The surface that this nanobody covered on LptE, an LPS-assembly lipoprotein from Burkholderiales, was a set of strands and their adjoining loops, with both nonpolar and charged side chains. The structures and binding effects described here were all model predictions, and experiments might tell a different story.

Target sequence: MKRRSVLIFAPLLALSACGFQLRGSTNLSFNTLYVAGSETSAFVVALKRQIAATTSTRIAPDAQSAQAVFTLLGESQTQTAQAYNADGTVAQYLLRYTVRFELTTPQGKVLIAPTDLNQTSNLSYNSSATLAKANESDLLYRGMRQELINRLMFQLAAVKVN

Starting nanobody: QVQLVESGGGLVQPGGSLRLSCAASGFTVSLLPMGWFRQDPGKEREFVAALKASDGSTAYADSVKGRFTISRDNAKNTLYLQMNNPKPEDTAVYYCARGVPGSDPYSPRRYNYWGQGTQVTVSS

Predicted complex (target, then binder):
């Protein structure tokens, strides 16, 4: 069998593909996850995307087909004045993005108790053009969302499901 | 921390009405399935009503259909049970409960947080 053909080249191609996929993978102790939260939540959408992109865990269509259930218990984005200009207008806001979540089995056993995560950022008029404070605020919230997701993924990776 | 606090129980005449309230804290009440259960002394908890988080659909025990209504006020983060035309057999301790998403509404085992309960007594 000198053509050796198929078997020799196929393994080499498979190794290359696996190498790249393995670099992007985070191991979770569960293979299926149901994400319960508002369909319109940018956090829920981004979390599902991150899990699909960086883990071998699949997003389940319902809680009954999942090994774990992630539940978004609350989500808030707030602005608080931090500093004022001489004319009394706000010179700086503190932006705060908070999520509250839990992780359970479909039967209700608690895997992660209700937990708050938050990130903050400053919005300053010194850093803004007239390009709109809304655009700058949106960019800051997107960055805070990614940090919250990164911290959440770390907590998910610490879970051990028997 | 997740808490559920029932209120509004008491003595009511047959054919009257009573509204139970359940103030929720530690989670947003519209994001999770919620239910009302009741218990007579010496018996197991009995399903009364449930409100599904996703589409707001409701389920009721046959014994209360048409008389009791479950609802919520998202601004107050509060669940309600409106009890119209109560009967003596509705006398019980009523419990508010929060369930796991996607669970069936009828089994108490599908609810992982409970209030302390409020007594309802229907006089005869």

Numbering is sequential along each chain, not by an antibody scheme. At the outset, CDR1 lay along the target strand carrying Thr71 and Leu73, while CDR3 reached from the target's Ala36 to its Glu102 and Pro106. Each step changed the current lead, initially this nanobody, and was compared with it.

## Step 1: positions 26, 31 and 98

The changes were p.Gly26His, p.Leu31Asp and p.Arg98Leu. Gly26 had a backbone hydrogen bond to target Arg100, Leu31 rested on target Leu73, and Arg98 formed a salt bridge with target Glu102. Predicted affinity was lower, and the variant could not be placed reliably. Burying a carboxylate against leucine or losing the salt bridge could each have contributed.

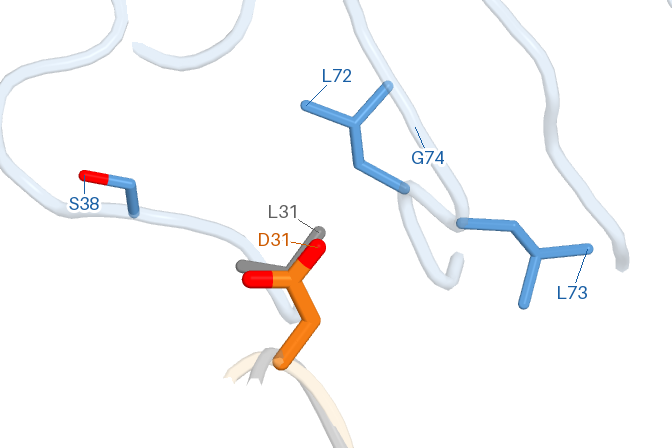
p.Leu31Asp laid onto the earlier pose near target Leu72, Leu73 and Gly74, with the old side chain gray, the new one orange and target residues blue. Each close-up shows one of several predicted models, with close polar atoms joined by dashes; only those that persist from model to model count as bonds in the text.

## Step 2: positions 32, 100 and 113

Next came p.Leu32Glu, p.Val100Trp and p.Tyr113Phe. The old residues respectively met target Thr71, met target Pro106, and grazed target Glu102 and Pro114. The modelled interaction got weaker, with no dependable binding geometry. A new charge and a bulky indole may have fitted poorly where aliphatic side chains had been.

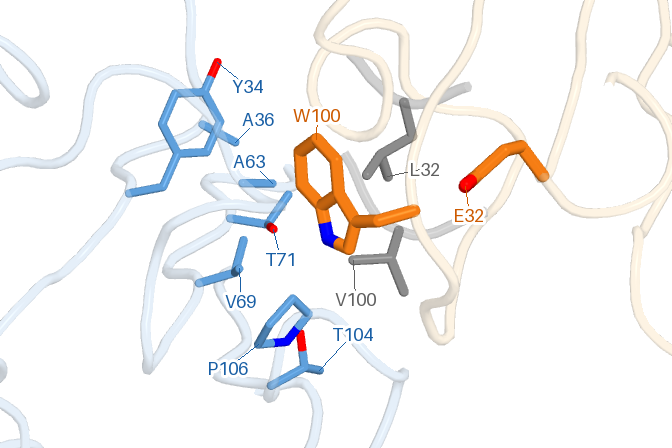
p.Val100Trp and p.Leu32Glu with target Val69, Thr71 and Pro106.

## Step 3: positions 27, 110 and 113

This step combined p.Phe27His, p.Arg110Val and p.Tyr113Phe. Phe27 lay against target Leu73, Arg110 skimmed target Pro106 and Gln107, and Tyr113 was similarly peripheral. The set was computed to be unfavorable, and its placement was uncertain. One possibility was that polar histidine covered the leucine less well than phenylalanine.

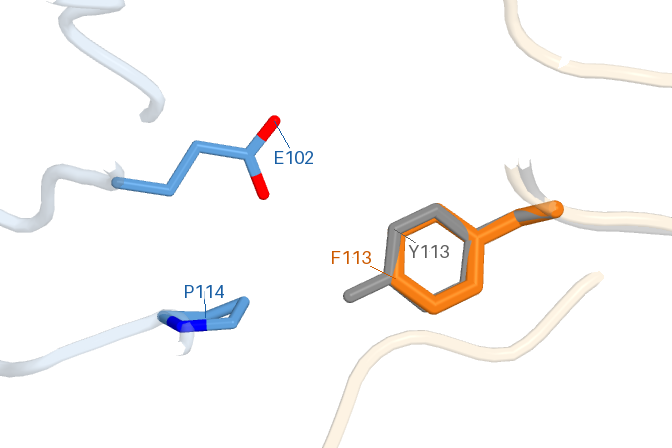
p.Tyr113Phe laid onto the earlier pose beside target Glu102 and Pro114.

## Step 4: position 26

In p.Gly26Tyr, a ring was added to a residue that had offered only a backbone hydrogen bond to target Arg100. Predicted affinity was higher, and this became the current lead. Tyr26 lay against the target's Arg100, Pro114 and Asp116, probably covering surface that glycine could not reach. Elsewhere, binder Val100 gained target Gly108 and binder Tyr113 settled onto target Pro114, while binder Pro101 left target Thr71.

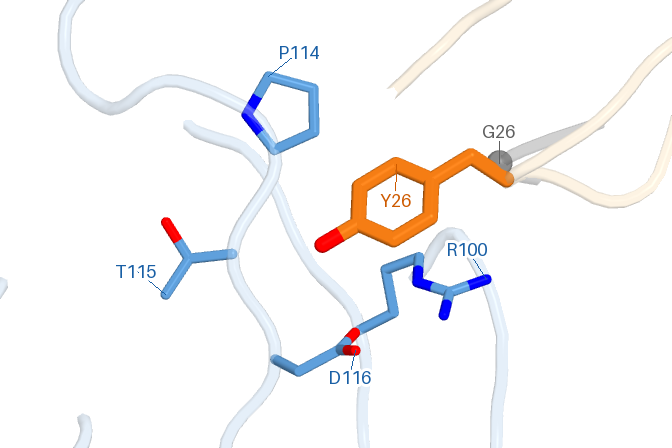
p.Gly26Tyr with target Arg100, Pro114 and Asp116.

## Step 5: positions 26, 100 and 101

Here p.Tyr26Asp accompanied p.Val100Lys and p.Pro101Ser. Besides Tyr26's patch, this involved Val100's contact with target Thr104 and Gly108, and Pro101's with target Tyr34, Ala36 and Val69. The modelled interaction got much weaker, and no trustworthy complex emerged. Every replacement was more polar, so lost nonpolar contact was a plausible cause.

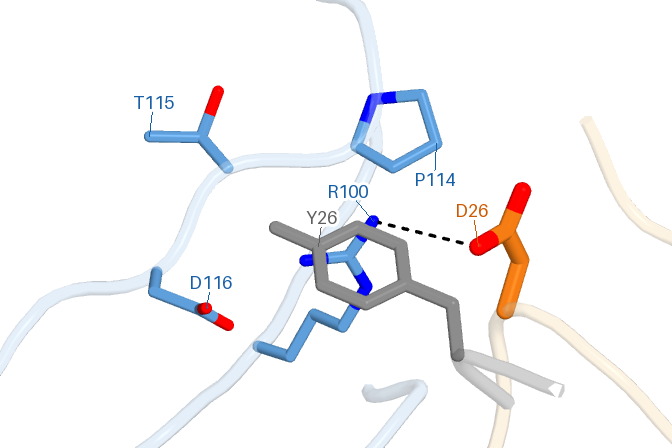
p.Tyr26Asp with target Arg100, Pro114 and Asp116.

## Step 6: positions 28, 32 and 110

The changes were p.Thr28Ser, p.Leu32Ala and p.Arg110Tyr. Thr28 shared a backbone hydrogen bond with target Leu73, Leu32 covered target Thr71, and Arg110 brushed target Pro106 and Gln107. Predicted affinity was far lower, with the binding position unresolved. Trimming both CDR1 side chains might have loosened the loop, though no change was isolated.

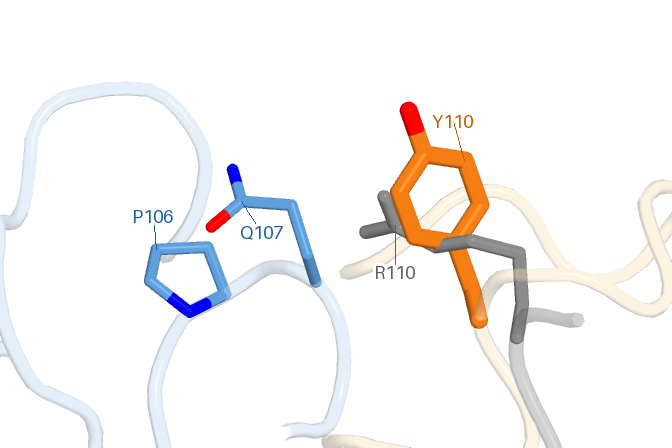
p.Arg110Tyr with target Pro106 and Gln107.

## Step 7: positions 26, 101 and 109

This time p.Tyr26Asp came with p.Pro101Phe and p.Arg109Ser. Tyr26 sat on the target's Arg100 patch, Pro101 nestled against target Tyr34, Ala36 and Val69, and Arg109 just reached target Gln107. The combination was computed to be strongly unfavorable and could not be positioned reliably. Aspartate may have been repelled by target Asp116, and removing proline may have altered CDR3's shape.

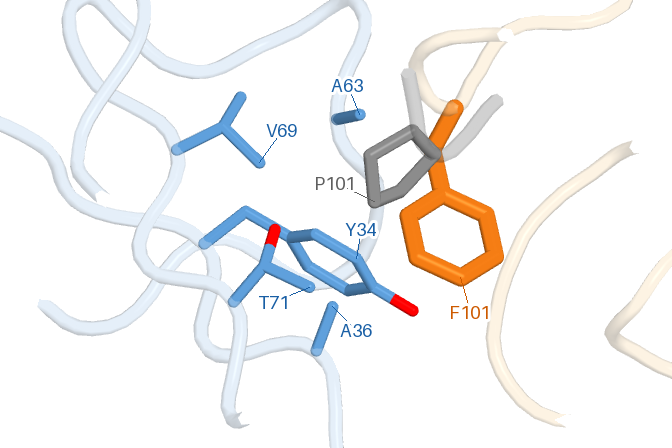
p.Pro101Phe laid onto the earlier pose near target Tyr34, Ala36 and Val69.

## Step 8: positions 31 and 103

In this pair, p.Leu31Ile altered a contact with target Leu73, and p.Ser103Thr a residue with no consistent partner. The modelled interaction got stronger, and both changes were kept. Ile31 still met target Leu73 and Thr103 still lacked a partner, so the contacts did not explain the gain.

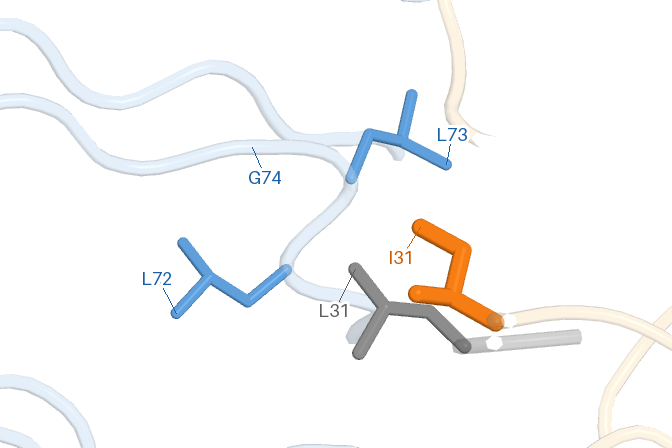
p.Leu31Ile with target Leu72, Leu73 and Gly74.

## Step 9: position 31

On its own, p.Ile31Phe enlarged the side chain resting on target Leu73. Predicted affinity was much lower. Phe31 met the same leucine and gained no other partner, suggesting that the loop, as it then stood, accommodated the ring poorly.

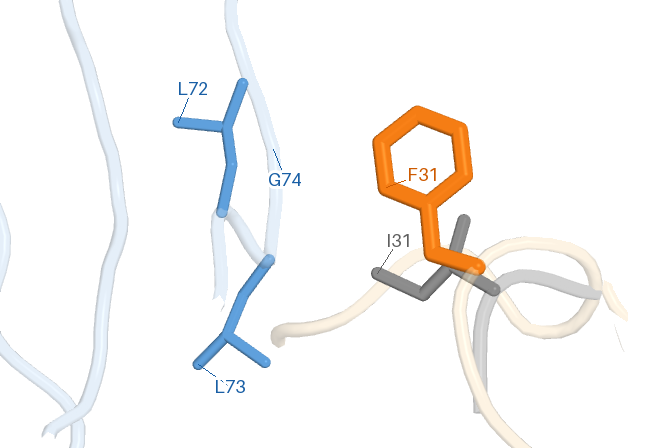
p.Ile31Phe with target Leu72, Leu73 and Gly74.

## Step 10: positions 28, 31 and 32

Now p.Ile31Phe was joined by p.Thr28Val and p.Leu32Val. Ile31 lay on target Leu73, which Thr28 by then only grazed, and Leu32 lay on target Thr71. The trio was computed to be favorable and became the current lead.

Phe31 spread across target Leu72, Leu73 and Gly74, Val28 restored the backbone hydrogen bond to target Leu73, and Val32 made only light contact. Binder Tyr26 exchanged a hydrogen bond to target Asp116 for a backbone one to target Arg100, and binder Val100 shifted onto target Val69 and Pro106. Since the ring alone had been computed to be unfavorable, one or both valines probably helped it settle.

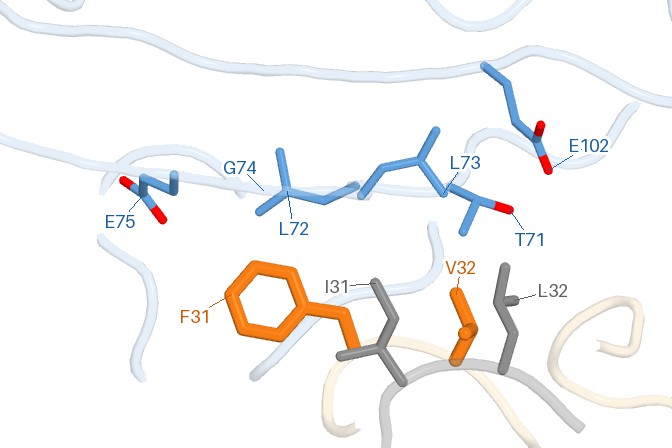
p.Ile31Phe and p.Leu32Val with target Thr71, Leu72, Leu73 and Gly74.

## Step 11: positions 98, 109 and 110

The changes p.Arg98Lys, p.Arg109Lys and p.Arg110Tyr replaced the salt-bridge partner of target Glu102 and two arginines at the fringe of the target's Pro106–Gln107 loop. Predicted affinity was higher, and all three were carried forward. Lys98 preserved the bridge, Lys109 stayed marginal, and Tyr110 lay against target Pro106 and Gln107. Binder Asn112 also gained a hydrogen bond to target Glu102. Ring-on-proline contact plausibly helped, although step 6 had included the same tyrosine without a predicted gain.

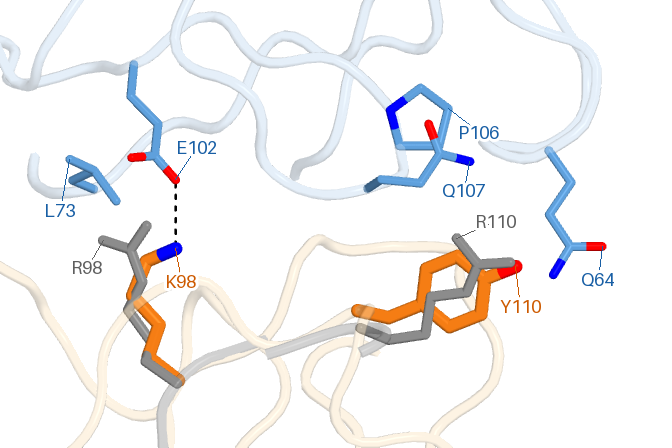
p.Arg110Tyr and p.Arg98Lys with target Glu102, Pro106 and Gln107.

## Step 12: positions 98, 100 and 101

This step brought p.Lys98Phe, p.Val100Leu and p.Pro101Asp. Lys98 paired with target Glu102, Val100 met target Val69 and Pro106, and Pro101 met target Ala36 and Thr71. The modelled interaction got far weaker, leaving no credible arrangement. Removing the salt bridge while putting an acid on a largely nonpolar patch was a likely explanation.

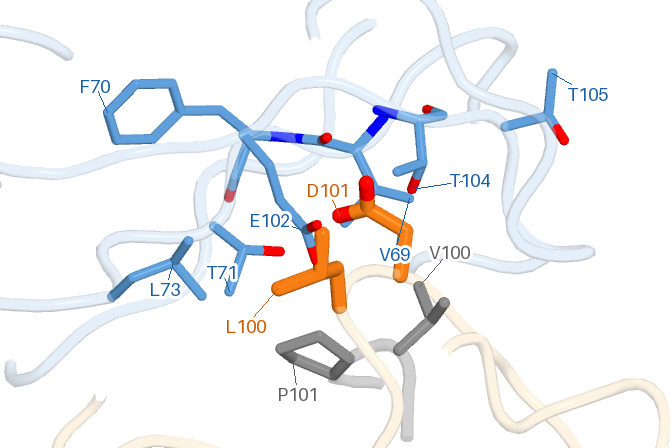
p.Val100Leu and p.Pro101Asp laid onto the earlier pose near target Val69, Thr71 and Thr104.

## Step 13: positions 33, 52 and 58

The changes p.Pro33Asn in CDR1 and p.Lys52Arg and p.Thr58Ala in CDR2 involved residues with no lasting hold on the target. Predicted affinity was essentially unchanged, and the current lead stayed. The replacements found no regular partners either, which probably explained the indifference.

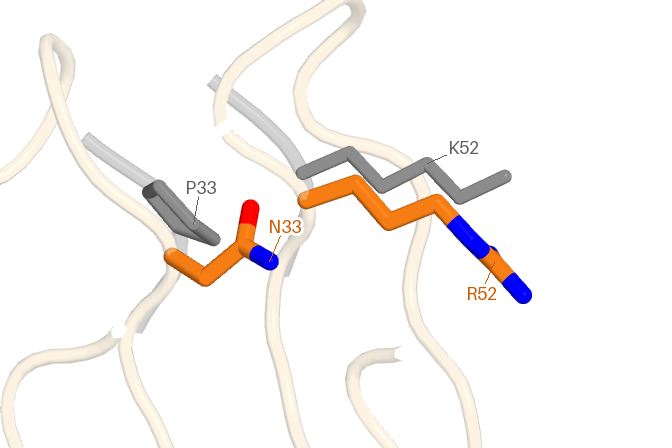
p.Pro33Asn and p.Lys52Arg, with no target residue near enough to draw.

## Step 14: positions 27, 31 and 113

Three aromatics were replaced through p.Phe27Leu, p.Phe31His and p.Tyr113Ser. Both phenylalanines covered target Leu73, Phe31 also reached its neighbors, and Tyr113 skimmed target Glu102 and Pro114. The set was computed to be markedly unfavorable. Leu27 kept its contact, but His31 offered only a hydrogen bond to the backbone of target Leu72. Ser113 disengaged, and binder Val100 lost target Pro106. The new bond apparently could not repay the lost packing.

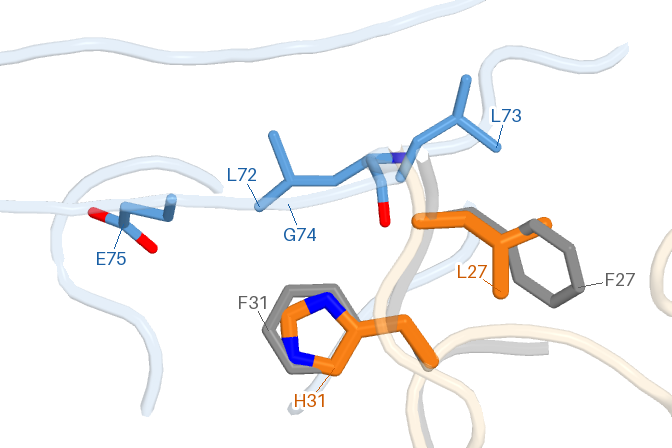
p.Phe31His and p.Phe27Leu with target Leu72, Leu73 and Gly74.

## Step 15: positions 27, 110 and 112

Here the changes were p.Phe27Trp, p.Tyr110Asn and p.Asn112Ser. Phe27 touched target Leu73, Tyr110 covered target Pro106 and Gln107, and Asn112 hydrogen-bonded to target Glu102 beside target Gly108. Predicted affinity was far lower. Trp27 still met the leucine, but Asn110 and Ser112 made only glancing contacts, and binder Val100 again lost target Pro106. The shorter side chains probably loosened CDR3's grip.

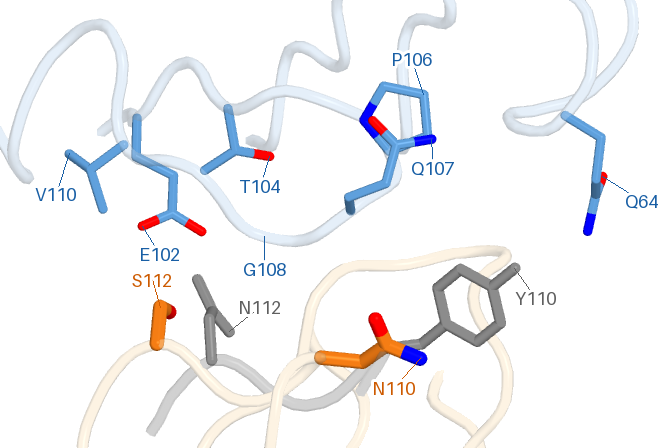
p.Asn112Ser and p.Tyr110Asn with target Glu102, Pro106, Gln107 and Gly108.

## Step 16: position 33

Tried alone, p.Pro33Asn replaced a residue without a regular target partner. The modelled interaction was about as strong as before, so the change was not kept. Asn33 remained unengaged. Binder Thr103, Asp104 and Tyr110 picked up contacts with target Gln64, evidently without net predicted benefit.

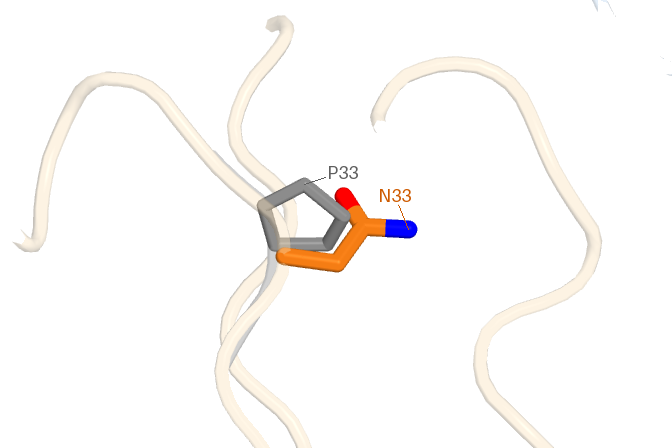
p.Pro33Asn, with no target residue near enough to draw.

## What the predictions favored

The best design came from step 11 and carried p.Gly26Tyr, p.Thr28Val, p.Leu31Phe, p.Leu32Val, p.Arg98Lys, p.Ser103Thr, p.Arg109Lys and p.Arg110Tyr. Its interface was modelled with confidence, and its predicted affinity was far higher than at the start.

Final nanobody: QVQLVESGGGLVQPGGSLRLSCAASYFVVSFVPMGWFRQDPGKEREFVAALKASDGSTAYADSVKGRFTISRDNAKNTLYLQMNNPKPEDTAVYYCAKGVPGTDPYSPKYYNYWGQGTQVTVSS

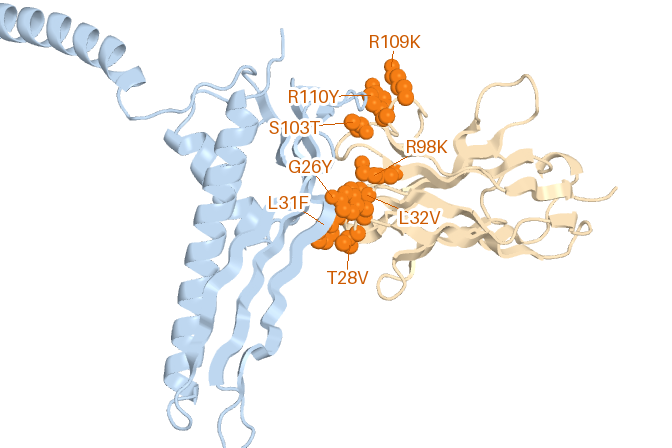
The final complex, with the target pale blue, the binder pale orange and side chains differing from the start as orange spheres.

In CDR1, the predictions favored tyrosine at 26 against target Arg100, Pro114 and Asp116, the only gain traced to a single change. They also favored nonpolar cover of target Leu73 by binder Phe27 and Phe31, with a backbone hydrogen bond from Val28. The ring at 31 paid off only alongside valines at 28 and 32.

In CDR3, they favored a positive charge at 98 and asparagine at 112 facing target Glu102, compact Val100 and Pro101 over target Ala36, Val69, Thr71 and Pro106, and tyrosine at 110 against target Pro106 and Gln107. The changes tried at binder positions 33, 52 and 58 mattered little.

Combinations that put charges at binder positions 26, 31, 32, 100 or 101, removed the charge at 98, or shrank the aromatic contacts were computed to be unfavorable. These were patterns to avoid, though none was tested in isolation.